Substitutions in an antibody Fv against ATP synthase subunit epsilon

The target was F0F1 ATP synthase subunit epsilon from Cryptobacteroides: MKLVIVSPTRTLCSTETDEVTFPGSAGRFTVLTGHAPLLSSLSAGEITYTSGKDRTVIAVKSGVVRVKDDNIEACVVTAEGDKR

The starting Fv, numbered sequentially along each chain, was: VH: QVQLPESGPRLVKPSETLSLTCSVSGESINSSSSYWTWIRQHPGKGLEWIGNIPLGDWAFYSPSLKTRLTISIDTSKNQFYLRLNSATAADTAVYYCARVSTEEISPRTVANYMDVWGQGTTVTVSS VL: DIVMTQSPLSLPVTPGEPASISCRSSQSVQDSNGNNFLDWYLQKPGQSPQLLIYLASNRFSGVPDRFSGSGSGTYFTLKISRVEAEDVGVYYCMQSLYDVVTFGQGTKVEIK

Structure prediction before any mutation:
């Protein structure tokens, strides 16, 4: 699967992954290969994904994710970006 | 070699829409390692960020402009666009498009930097 | 809103001498991983801006090694070890940590 995560000013992640977990507004959920099309809002929490042997965590305050045809695209507000 | 010529009307009347095109040559606008941005520079002043379009139909805008601003992309023409409604004399500037290259430095860090710029186009908003 | 303040605003130099430009941010531009989202650009007379330094201290490909960046958090410095005539122009710092991109007001470097 191709995972792209952006904030308003930066790309945070652009990688291949086998598994990503999102803090969805209706609860945490995991996307695996072959996942049905999805559009979900994100609440405060952590996005967790694997790339090779590395597990990466991105702390978010809010966002949105869309999944289609093994493409996962999210736009988020991070803890740092939320400051005024 | 990547080039980003800006084009559009050089004179815009007040209250009309300022519309610019950035034509990307030498690279696909859909490159997974790049995204696209607009910057402007008022006469005798510094650089001002206008907005980005990093994911197709998701664009992000400077707060001062966001109520009037649309940035969009047409992948079939390899172009992206700036549309600024209700233009005023305060919108008179040189407008640049630029490529933001992305580079994974480590698993936790992606560098983002504007490494290719267009030549700039002057837009005057005047009666 | 975050403000980027450069000093000096005008910097007359003699070729062969060092030059130093500072950039202060009203809020830290360092993220939780220790990365400083602070870049430096040069706009030569009549030209588009060009990238010099990204992530505070990384010299972009093709930029001469007389250019160096340093600093952390809220205070950053661009140094030119020996100024050349081709280094004239306006230098800008820029932050991209927050949900807006913000440039400093610029430092004009010119031969005196």
């Amino acid at each position: 699967m191709k995972l792209v995560i952006v904030s308003p000013t930066r790309t945070l992640c652009s990688t291949e992954t086998d598994e990503v977990t999102f803090p969805g507004s209706a609860g945490r959920f995991t996307v695996l290969t072959g996942h049905a099309p999805l559009l979900s809002s994100l609440s405060a929490g952590e996005i967790t994904y694997t790339s090779g042997k590395d597990r990466t965590v991105i702390a978010v305050k809010s966002g949105v994710v869309r999944v289609k045809d093994d493409n996962i695209e999210a736009c988020v507000v991070t803890a740092e970006g939320d400051k005024r | 070699q990547v080039q980003l010529p800006e084009s559009g009307p050089r004179l815009v009347k007040p209250s009309e829409t300022l519309s610019l095109t950035c034509s990307v040559s030498g690279e696909s606008i859909n490159s997974s390692s790049s995204y696209w941005t607009w910057i402007r520079q008022h006469p005798g002043k510094g650089l001002e960020w206008i907005g980005n379009i990093p994911l197709g139909d998701w664009a992000f805008y400077s707060p001062s402009l966001k109520t009037r601003l649309t940035i969009s992309i047409d992948t079939s023409k390899n172009q992206f666009y700036l549309r600024l409604n209700s233009a005023t004399a305060a919108d008179t500037a040189v407008y640049y498009c630029a490529r933001v290259s992305t580079e994974e430095i480590s698993p936790r860090t992606v560098a983002n930097y504007m490494d290719v710029w267009g030549q700039g186009t002057t837009v005057t908003v005047s009666s | 809103d975050i403000v980027m303040t450069q000093s000096p605003l005008s910097l007359p130099v003699t070729p062969g001498e060092p030059a130093s430009i500072s950039c202060r941010s009203s809020q830290s531009v360092q993220d939780s991983n220790g990365n400083n989202f602070l870049d430096w650009y040069l706009q030569k007379p009549g030209q588009s801006p060009q990238l010099l330094i990204y992530l505070a201290s990384n010299r972009f490909s093709g930029v001469p090694d007389r250019f160096s960046g340093s600093g952390s958090g809220t205070y950053f410095t661009l140094k030119i070890s020996r100024v050349e005539a081709e280094d004239v122009g306006v230098y800008y710092c820029m932050q991209s940590l927050y949900d807006v991109v913000t440039f400093g007001q610029g430092t004009k470097v010119e031969i005196k």

All structures and binding changes described here were predicted by computation, not observed in experiments.

Trial 1 made three substitutions in light-chain CDR3: S96E, Y98W and D99N. S96 had formed backbone hydrogen bonds with target T9 and R10, Y98 had bonded to target T9 and rested on E80 and K83, and D99 had touched target P8 and G81. The variant was predicted to underperform the starting design and was set aside. The backbone bonds survived, but W98 shifted to target G81 and D82, and N99 lay against target P8 and V77. Light-chain residues 97 and 98 both lost their packing against target E80, which may have outweighed new contacts made by heavy-chain CDR3.

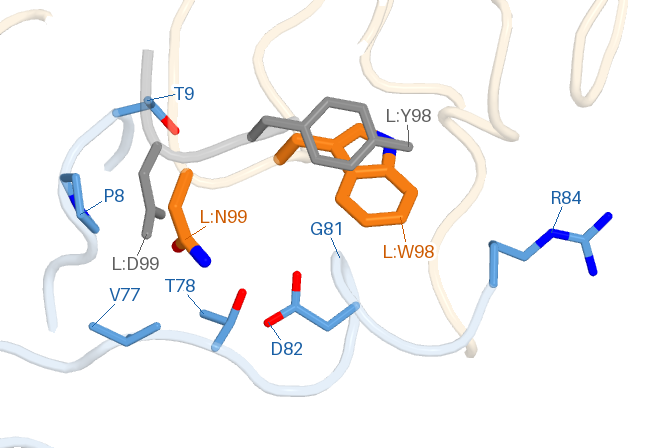
Light-chain D99N and Y98W near target P8, T9, V77, G81 and D82, with old side chains gray, new ones orange and target residues blue. Here and below, any dashes link polar atoms that lie close in one sampled model; the text goes by what most predictions agree on, which may be fewer bonds.

Trial 2 introduced light-chain L97F and V101I, at CDR3 positions that had touched target E80 and T9, respectively. With these in place, predicted binding was stronger than for the starting design, and both were carried forward. Each new residue kept its predecessor's partner, so the larger nonpolar side chains probably filled the same spaces more completely. The gain came despite light-chain D99 now lying near the like charge of target D82.

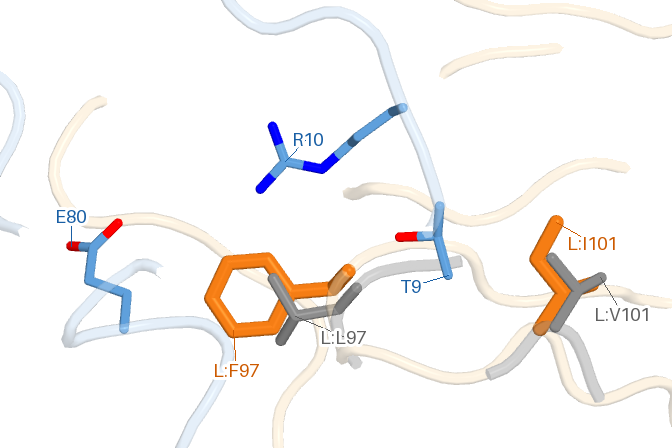
Light-chain L97F and V101I beside target T9, R10 and E80.

Trial 3 combined heavy-chain P54Y in CDR2 and T102I in CDR3 with light-chain F37H in CDR1. The old residues had lain against target V6, T11 and R10, respectively. The substitutions were expected to raise affinity, and this variant became the best design so far. I102 and H37 kept the same partners, whereas Y54 packed against target V6, P8 and R10 and hydrogen-bonded to the backbone of target S7, P8 and R10. Heavy-chain Y35 also gained contact with target R10. Tyrosine offers both a broad ring and a hydroxyl, a plausible match for a loop with exposed backbone, although its contribution was not isolated.

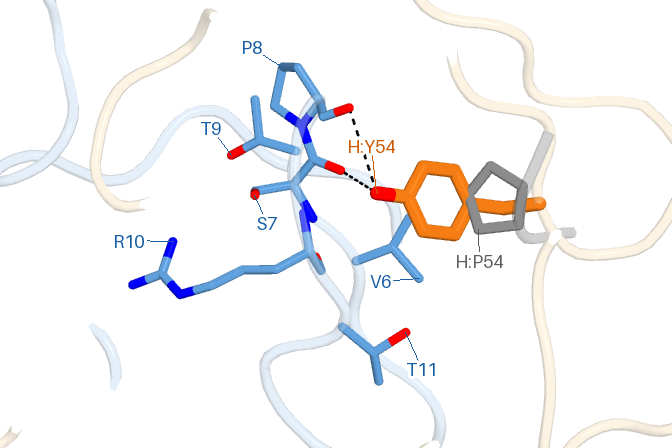
Heavy-chain P54Y beside target V6 through T11.

Trial 4 tested heavy-chain Y54K and L55W with light-chain H37Q. Y54 had gripped the target loop around P8, L55 had touched target V4 and E73 and bonded through its backbone to R66, and H37 had met target R10. This binder was predicted to fall far short of the best design so far. K54 retained only target V6 and the bond to S7, W55 added target V6 but lost the bond to R66, and Q37 stayed on target R10. A flexible, positive lysine was probably a poor replacement for a ring beside the target's arginine.

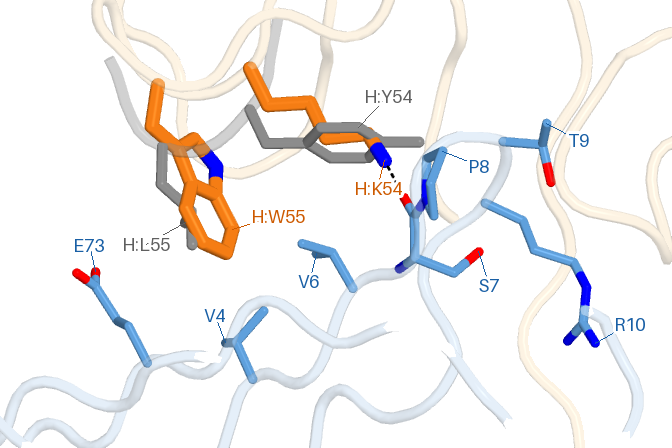
Heavy-chain Y54K and L55W near target V4, V6, S7, P8, R10 and E73.

Trial 5 paired heavy-chain F60Y with light-chain Y98W. F60, in CDR2, had packed against target P8 and C75, while Y98 had bonded to target T9 and touched G81. With the pair in place, computed binding was weaker than for the best design so far. W98 kept its contacts and added target K83, but Y60 lost target C75, and heavy-chain W58 lost target V64. The added hydroxyl may have fitted poorly in this largely nonpolar patch.

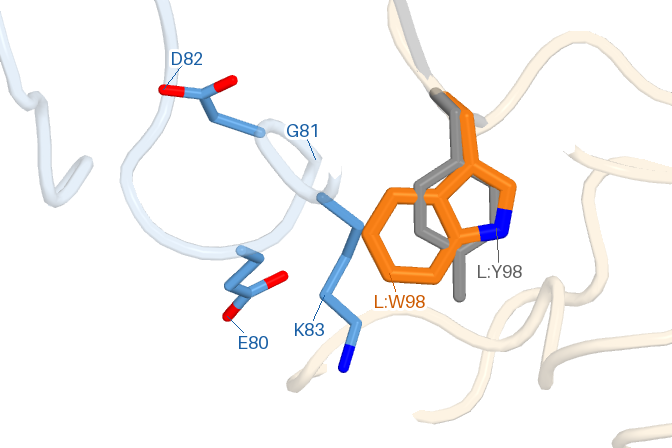
Light-chain Y98W beside target E80, G81, D82 and K83.

Trial 6 made heavy-chain Y35R in CDR1, with P107H and N112H in CDR3. Y35 and N112 had both touched target R10 while bonding to the backbone of T9 and T11, respectively, and P107 had rested on target D54. The substitutions were expected to lower affinity sharply and were discarded. R35 only grazed the target, H112 stayed on target R10 without the bond to T11, and H107 remained on target D54. The loss of both backbone bonds, along with a new positive charge near target R10, was a likely cause.

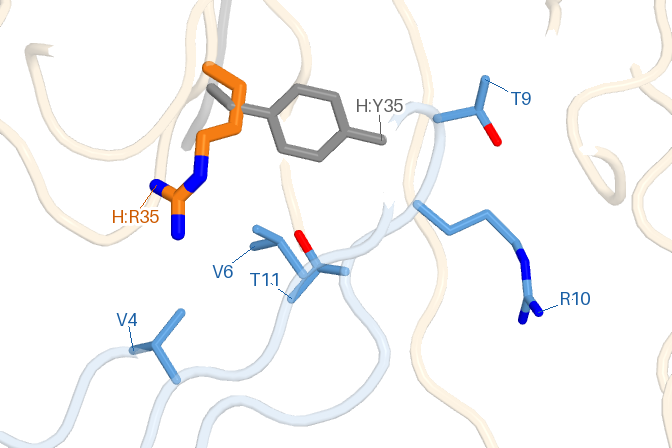
Heavy-chain Y35R near target V4, V6, T9, R10 and T11.

Trial 7 combined heavy-chain F60T and I102F with light-chain F97L. F60 had covered target P8 and C75, I102 had touched target T11, and F97 had packed against target E80 and bonded through its backbone to R10. The variant was predicted to underperform the best design so far by a wide margin. It could not be placed reliably on the target, so no new contacts could be assigned. Removing two rings from the interface while adding one where isoleucine had sufficed may have spoiled the fit.

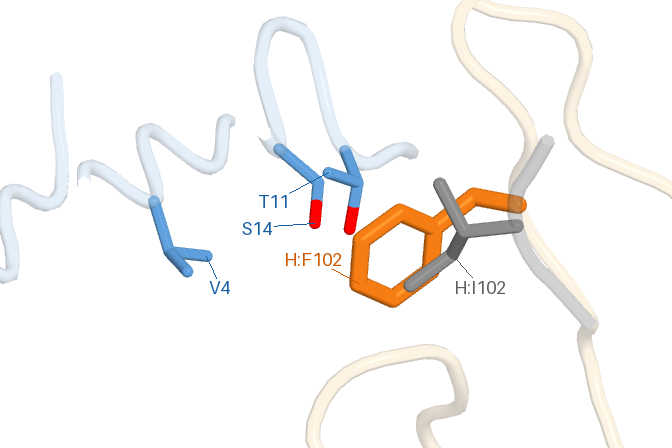
Heavy-chain I102F, superimposed on the earlier design's pose, near target V4, T11 and S14.

Trial 8 introduced heavy-chain L55P, F60Y and P107I. L55 had engaged target V4, E73 and R66, F60 had met target P8 and C75, and P107 had touched target D54. With these changes, modelled binding was weaker than for the best design so far. I107 spread across target Y49, T50, S51, D54 and T56, but P55 merely brushed target R66 and Y60 again lost target C75. The salt bridge from heavy-chain D57 to target R66 also disappeared. Proline restricts the backbone and may have distorted CDR2, costing more than the wider CDR3 contact returned.

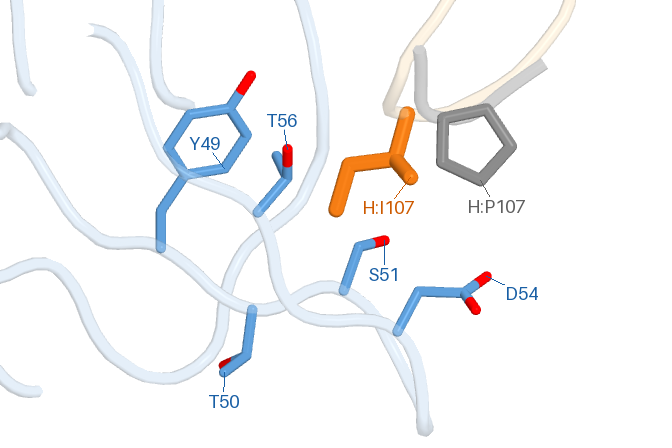
Heavy-chain P107I beside target Y49, T50, S51, D54 and T56.

Trial 9 tested heavy-chain N52H and F60R, both in CDR2. N52 had hydrogen-bonded to the backbone of target P8, and F60 had packed against target P8 and C75. The pair was expected to lower affinity greatly. H52 kept the bond and added target T9, but R60 lost target C75, and heavy-chain Y54 let go of target P8. A charged side chain probably suited the nonpolar patch poorly, and the larger histidine may have crowded the loop.

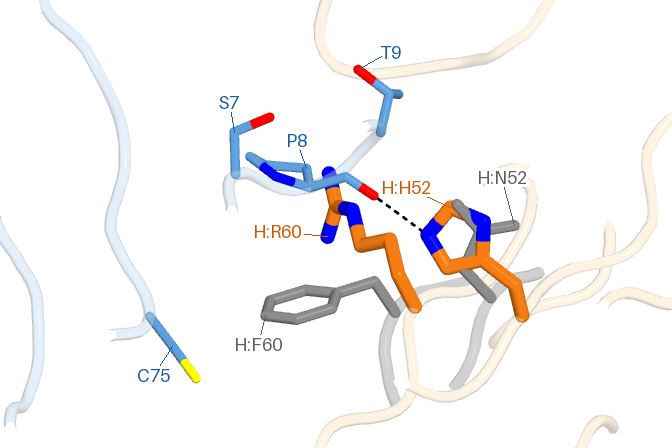
Heavy-chain N52H and F60R near target S7, P8, T9 and C75.

Trial 10 joined heavy-chain N112Q with light-chain D31K and D99W. N112 had held target R10 and T11, D31 had grazed target E80, and D99 had touched target P8 near D82. This binder was predicted to do far worse than the best design so far. No dependable pose emerged, leaving the cause uncertain. The longer glutamine might have misplaced the bond to target T11, or the tryptophan might have lacked room.

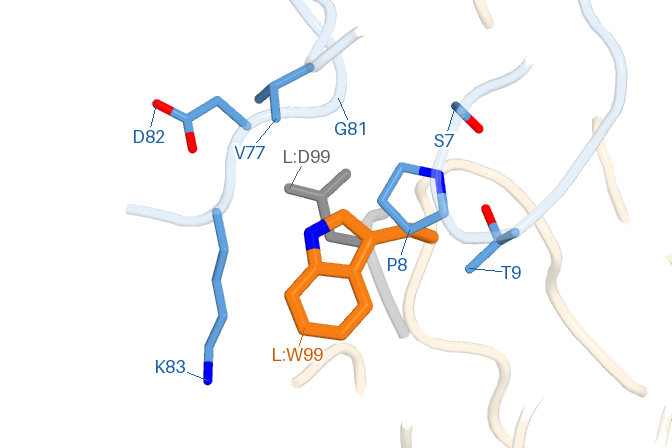
Light-chain D99W, superimposed on the earlier design's pose, near target P8, T9, V77, G81 and D82.

Trial 11 made light-chain D99E and I101F, replacing residues that had rested on target P8 and T9, respectively. With both in place, predicted binding was much weaker than for the best design so far. The new residues kept those partners, and the close approach to target D82 was gone. However, heavy-chain Y35, Y54 and L55 lost interactions with target R10, P8 and V4, respectively. The extra bulk may have nudged the target loop away from the heavy chain.

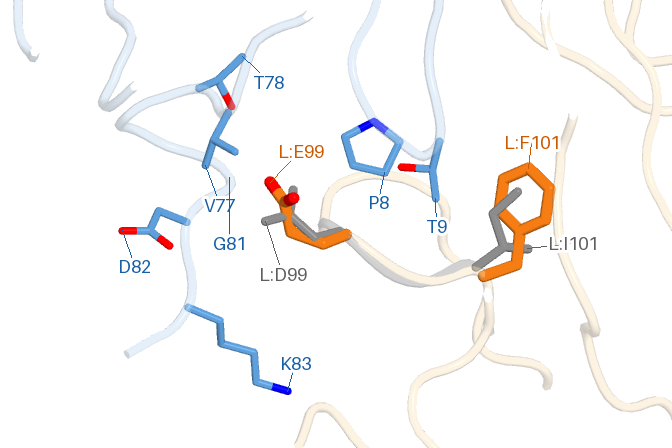
Light-chain D99E and I101F near target P8, T9, V77, G81 and D82.

Trial 12 paired heavy-chain E104H with light-chain I101L. E104, in CDR3, had hydrogen-bonded to target T15, and I101 had touched target T9. The substitutions were expected to leave affinity about the same and were not carried forward. H104 instead lay against target S14 and bonded to its backbone, while L101 stayed on target T9. One polar contact had apparently replaced another, and leucine offered the same bulk as isoleucine.

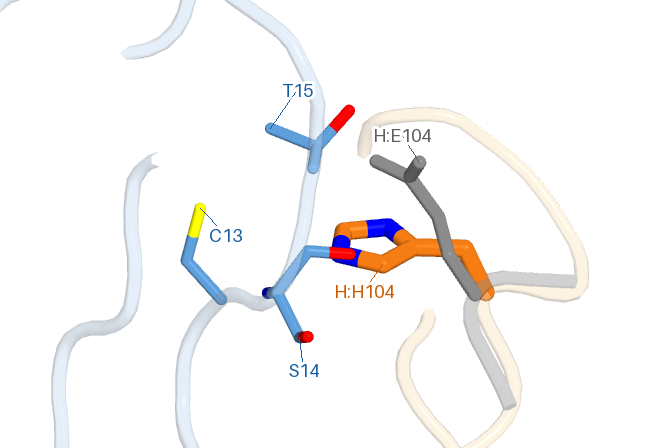
Heavy-chain E104H beside target C13, S14 and T15.

Trial 13 introduced heavy-chain S32E and N112I. S32, in CDR1, had only skimmed target K2, whereas N112 had touched target R10 and bonded to the backbone of T11. The variant was predicted to trail the best design so far by a large margin. E32 found no lasting partner. I112 still met target R10, but its nonpolar side chain could not form a hydrogen bond, probably leaving the backbone of target T11 unsatisfied.

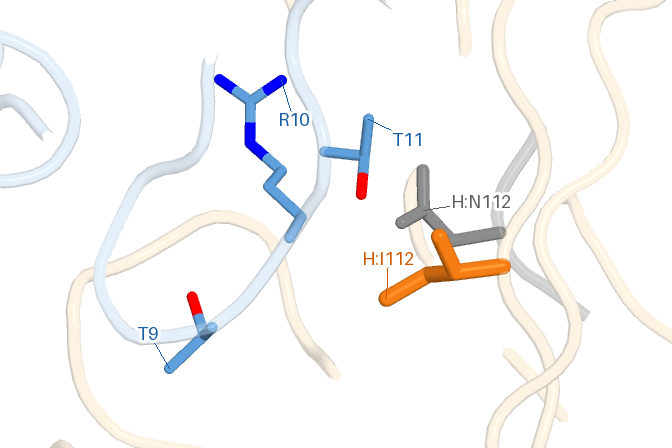
Heavy-chain N112I beside target T9, R10 and T11.

Trial 14 combined heavy-chain Y54I and E104K with light-chain H37F. Y54 had spanned target V6, S7, P8 and R10, E104 had bonded to target T15, and H37 had touched target R10. With these substitutions, computed binding was weaker than for the best design so far. K104 and F37 preserved their predecessors' contacts, but I54 reached only target V6, and heavy-chain Y35 lost target R10. The missing tyrosine ring and hydrogen bonds were the likeliest explanation.

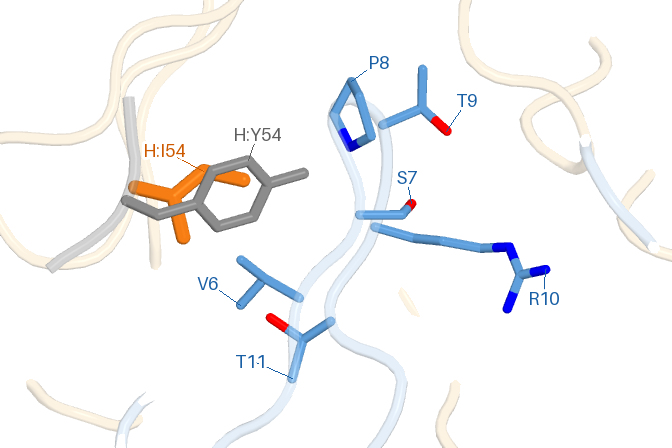
Heavy-chain Y54I near target V6, S7, P8 and R10.

Trial 15 again replaced heavy-chain Y54, with its hold on the target loop, making Y54I alongside light-chain V100S. V100, in CDR3, had made only slight contact with target T9. The pair was expected to lower affinity and was set aside. S100 remained just as peripheral, while I54 again touched only target V6. The same loss with a different accompanying substitution strengthened the inference that the tyrosine mattered.

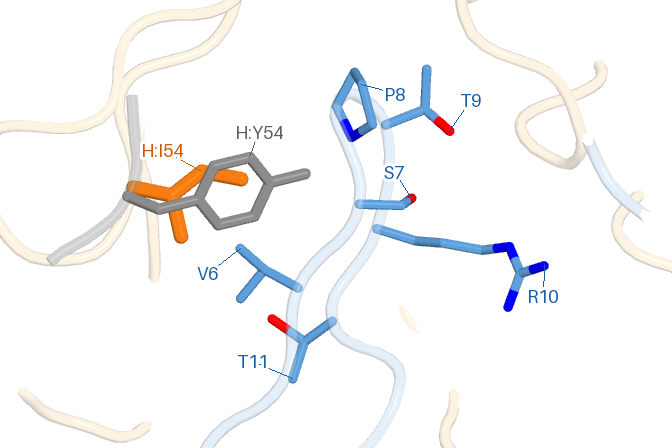
Heavy-chain Y54I alongside the target stretch from V6 to T11.

Trial 16 tested heavy-chain Y35A with light-chain Y98G and D99L. Both tyrosines had hydrogen-bonded to target T9, with Y35 also touching target R10 and Y98 touching target G81, while D99 had rested on target P8. This binder was predicted to underperform the best design so far severely. It adopted a different pose, in which A35 had no stable contact, G98 grazed target S41, and L99 lay against target L39, S40, S41 and V64. Removing both tyrosines probably dismantled the cradle around target T9.

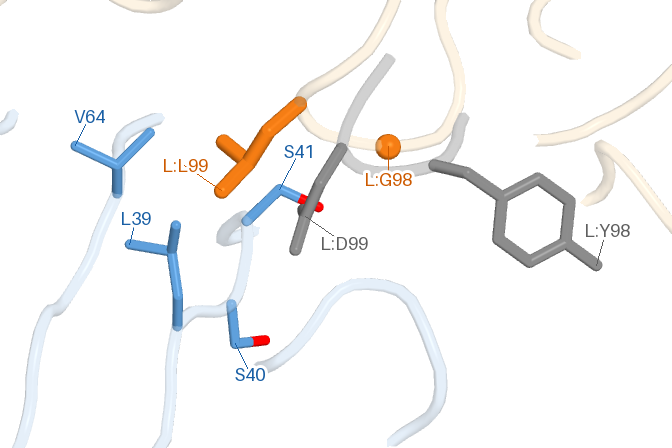
Light-chain D99L and Y98G near target L39, S40, S41 and V64, with the earlier binder superimposed on the variant's pose.

Trial 17 made heavy-chain N112S with light-chain S32F and I101V. N112 had engaged target R10 and T11, S32 had bonded through its backbone to target E80, and I101 had touched target T9. With these in place, modelled binding was weaker than for the best design so far. S112 kept the bond to target T11 but no longer packed against R10. F32 added packing against target E80, and V101 stayed on target T9. The two shorter side chains may have left the loop less snugly enclosed.

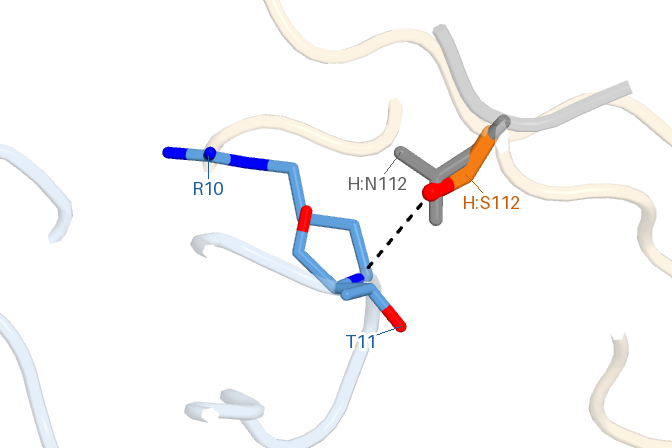
Heavy-chain N112S beside target R10 and T11.

The best design overall came from trial 3 and carried heavy-chain P54Y and T102I with light-chain F37H, L97F and V101I. It was predicted to bind far better than the starting Fv, with a confidently modelled interface.

Its sequence was: VH: QVQLPESGPRLVKPSETLSLTCSVSGESINSSSSYWTWIRQHPGKGLEWIGNIYLGDWAFYSPSLKTRLTISIDTSKNQFYLRLNSATAADTAVYYCARVSIEEISPRTVANYMDVWGQGTTVTVSS VL: DIVMTQSPLSLPVTPGEPASISCRSSQSVQDSNGNNHLDWYLQKPGQSPQLLIYLASNRFSGVPDRFSGSGSGTYFTLKISRVEAEDVGVYYCMQSFYDVITFGQGTKVEIK

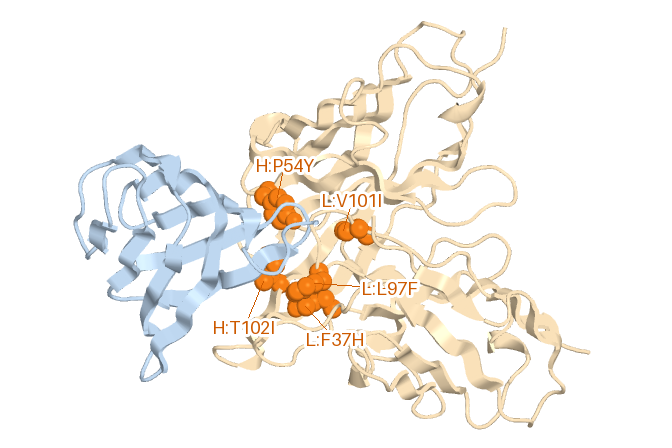
The whole final complex, with the target pale blue, the binder pale orange and side chains that differ from the start as orange spheres.

The predictions favored a binder that enclosed the target loop from S7 to T11 and hydrogen-bonded to its backbone. Heavy-chain Y35 and Y54 supplied rings with polar tips, while N52 and N112 supplied compact amides. Light-chain residues 96 to 98 added backbone bonds, with phenylalanine at 97 against target E80 and tyrosine at 98 against target G81. Medium-sized aliphatic residues suited heavy-chain 102, against target T11, and light-chain 101, against target T9. On the neighboring strands, the favored arrangement used nonpolar heavy-chain L55, W58 and F60, with D57 pairing with target R66. Heavy-chain 104 appeared tolerant of other polar residues.

The predictions disfavored variants that removed the loop-binding tyrosines, put a positive charge at heavy-chain 35, 54 or 60, replaced heavy-chain F60 or N112, or added bulk at light-chain 99. Because every trial changed several residues, these preferences remained inferences, but new contacts at the edge of the site repeatedly failed to make up for a looser hold on its center.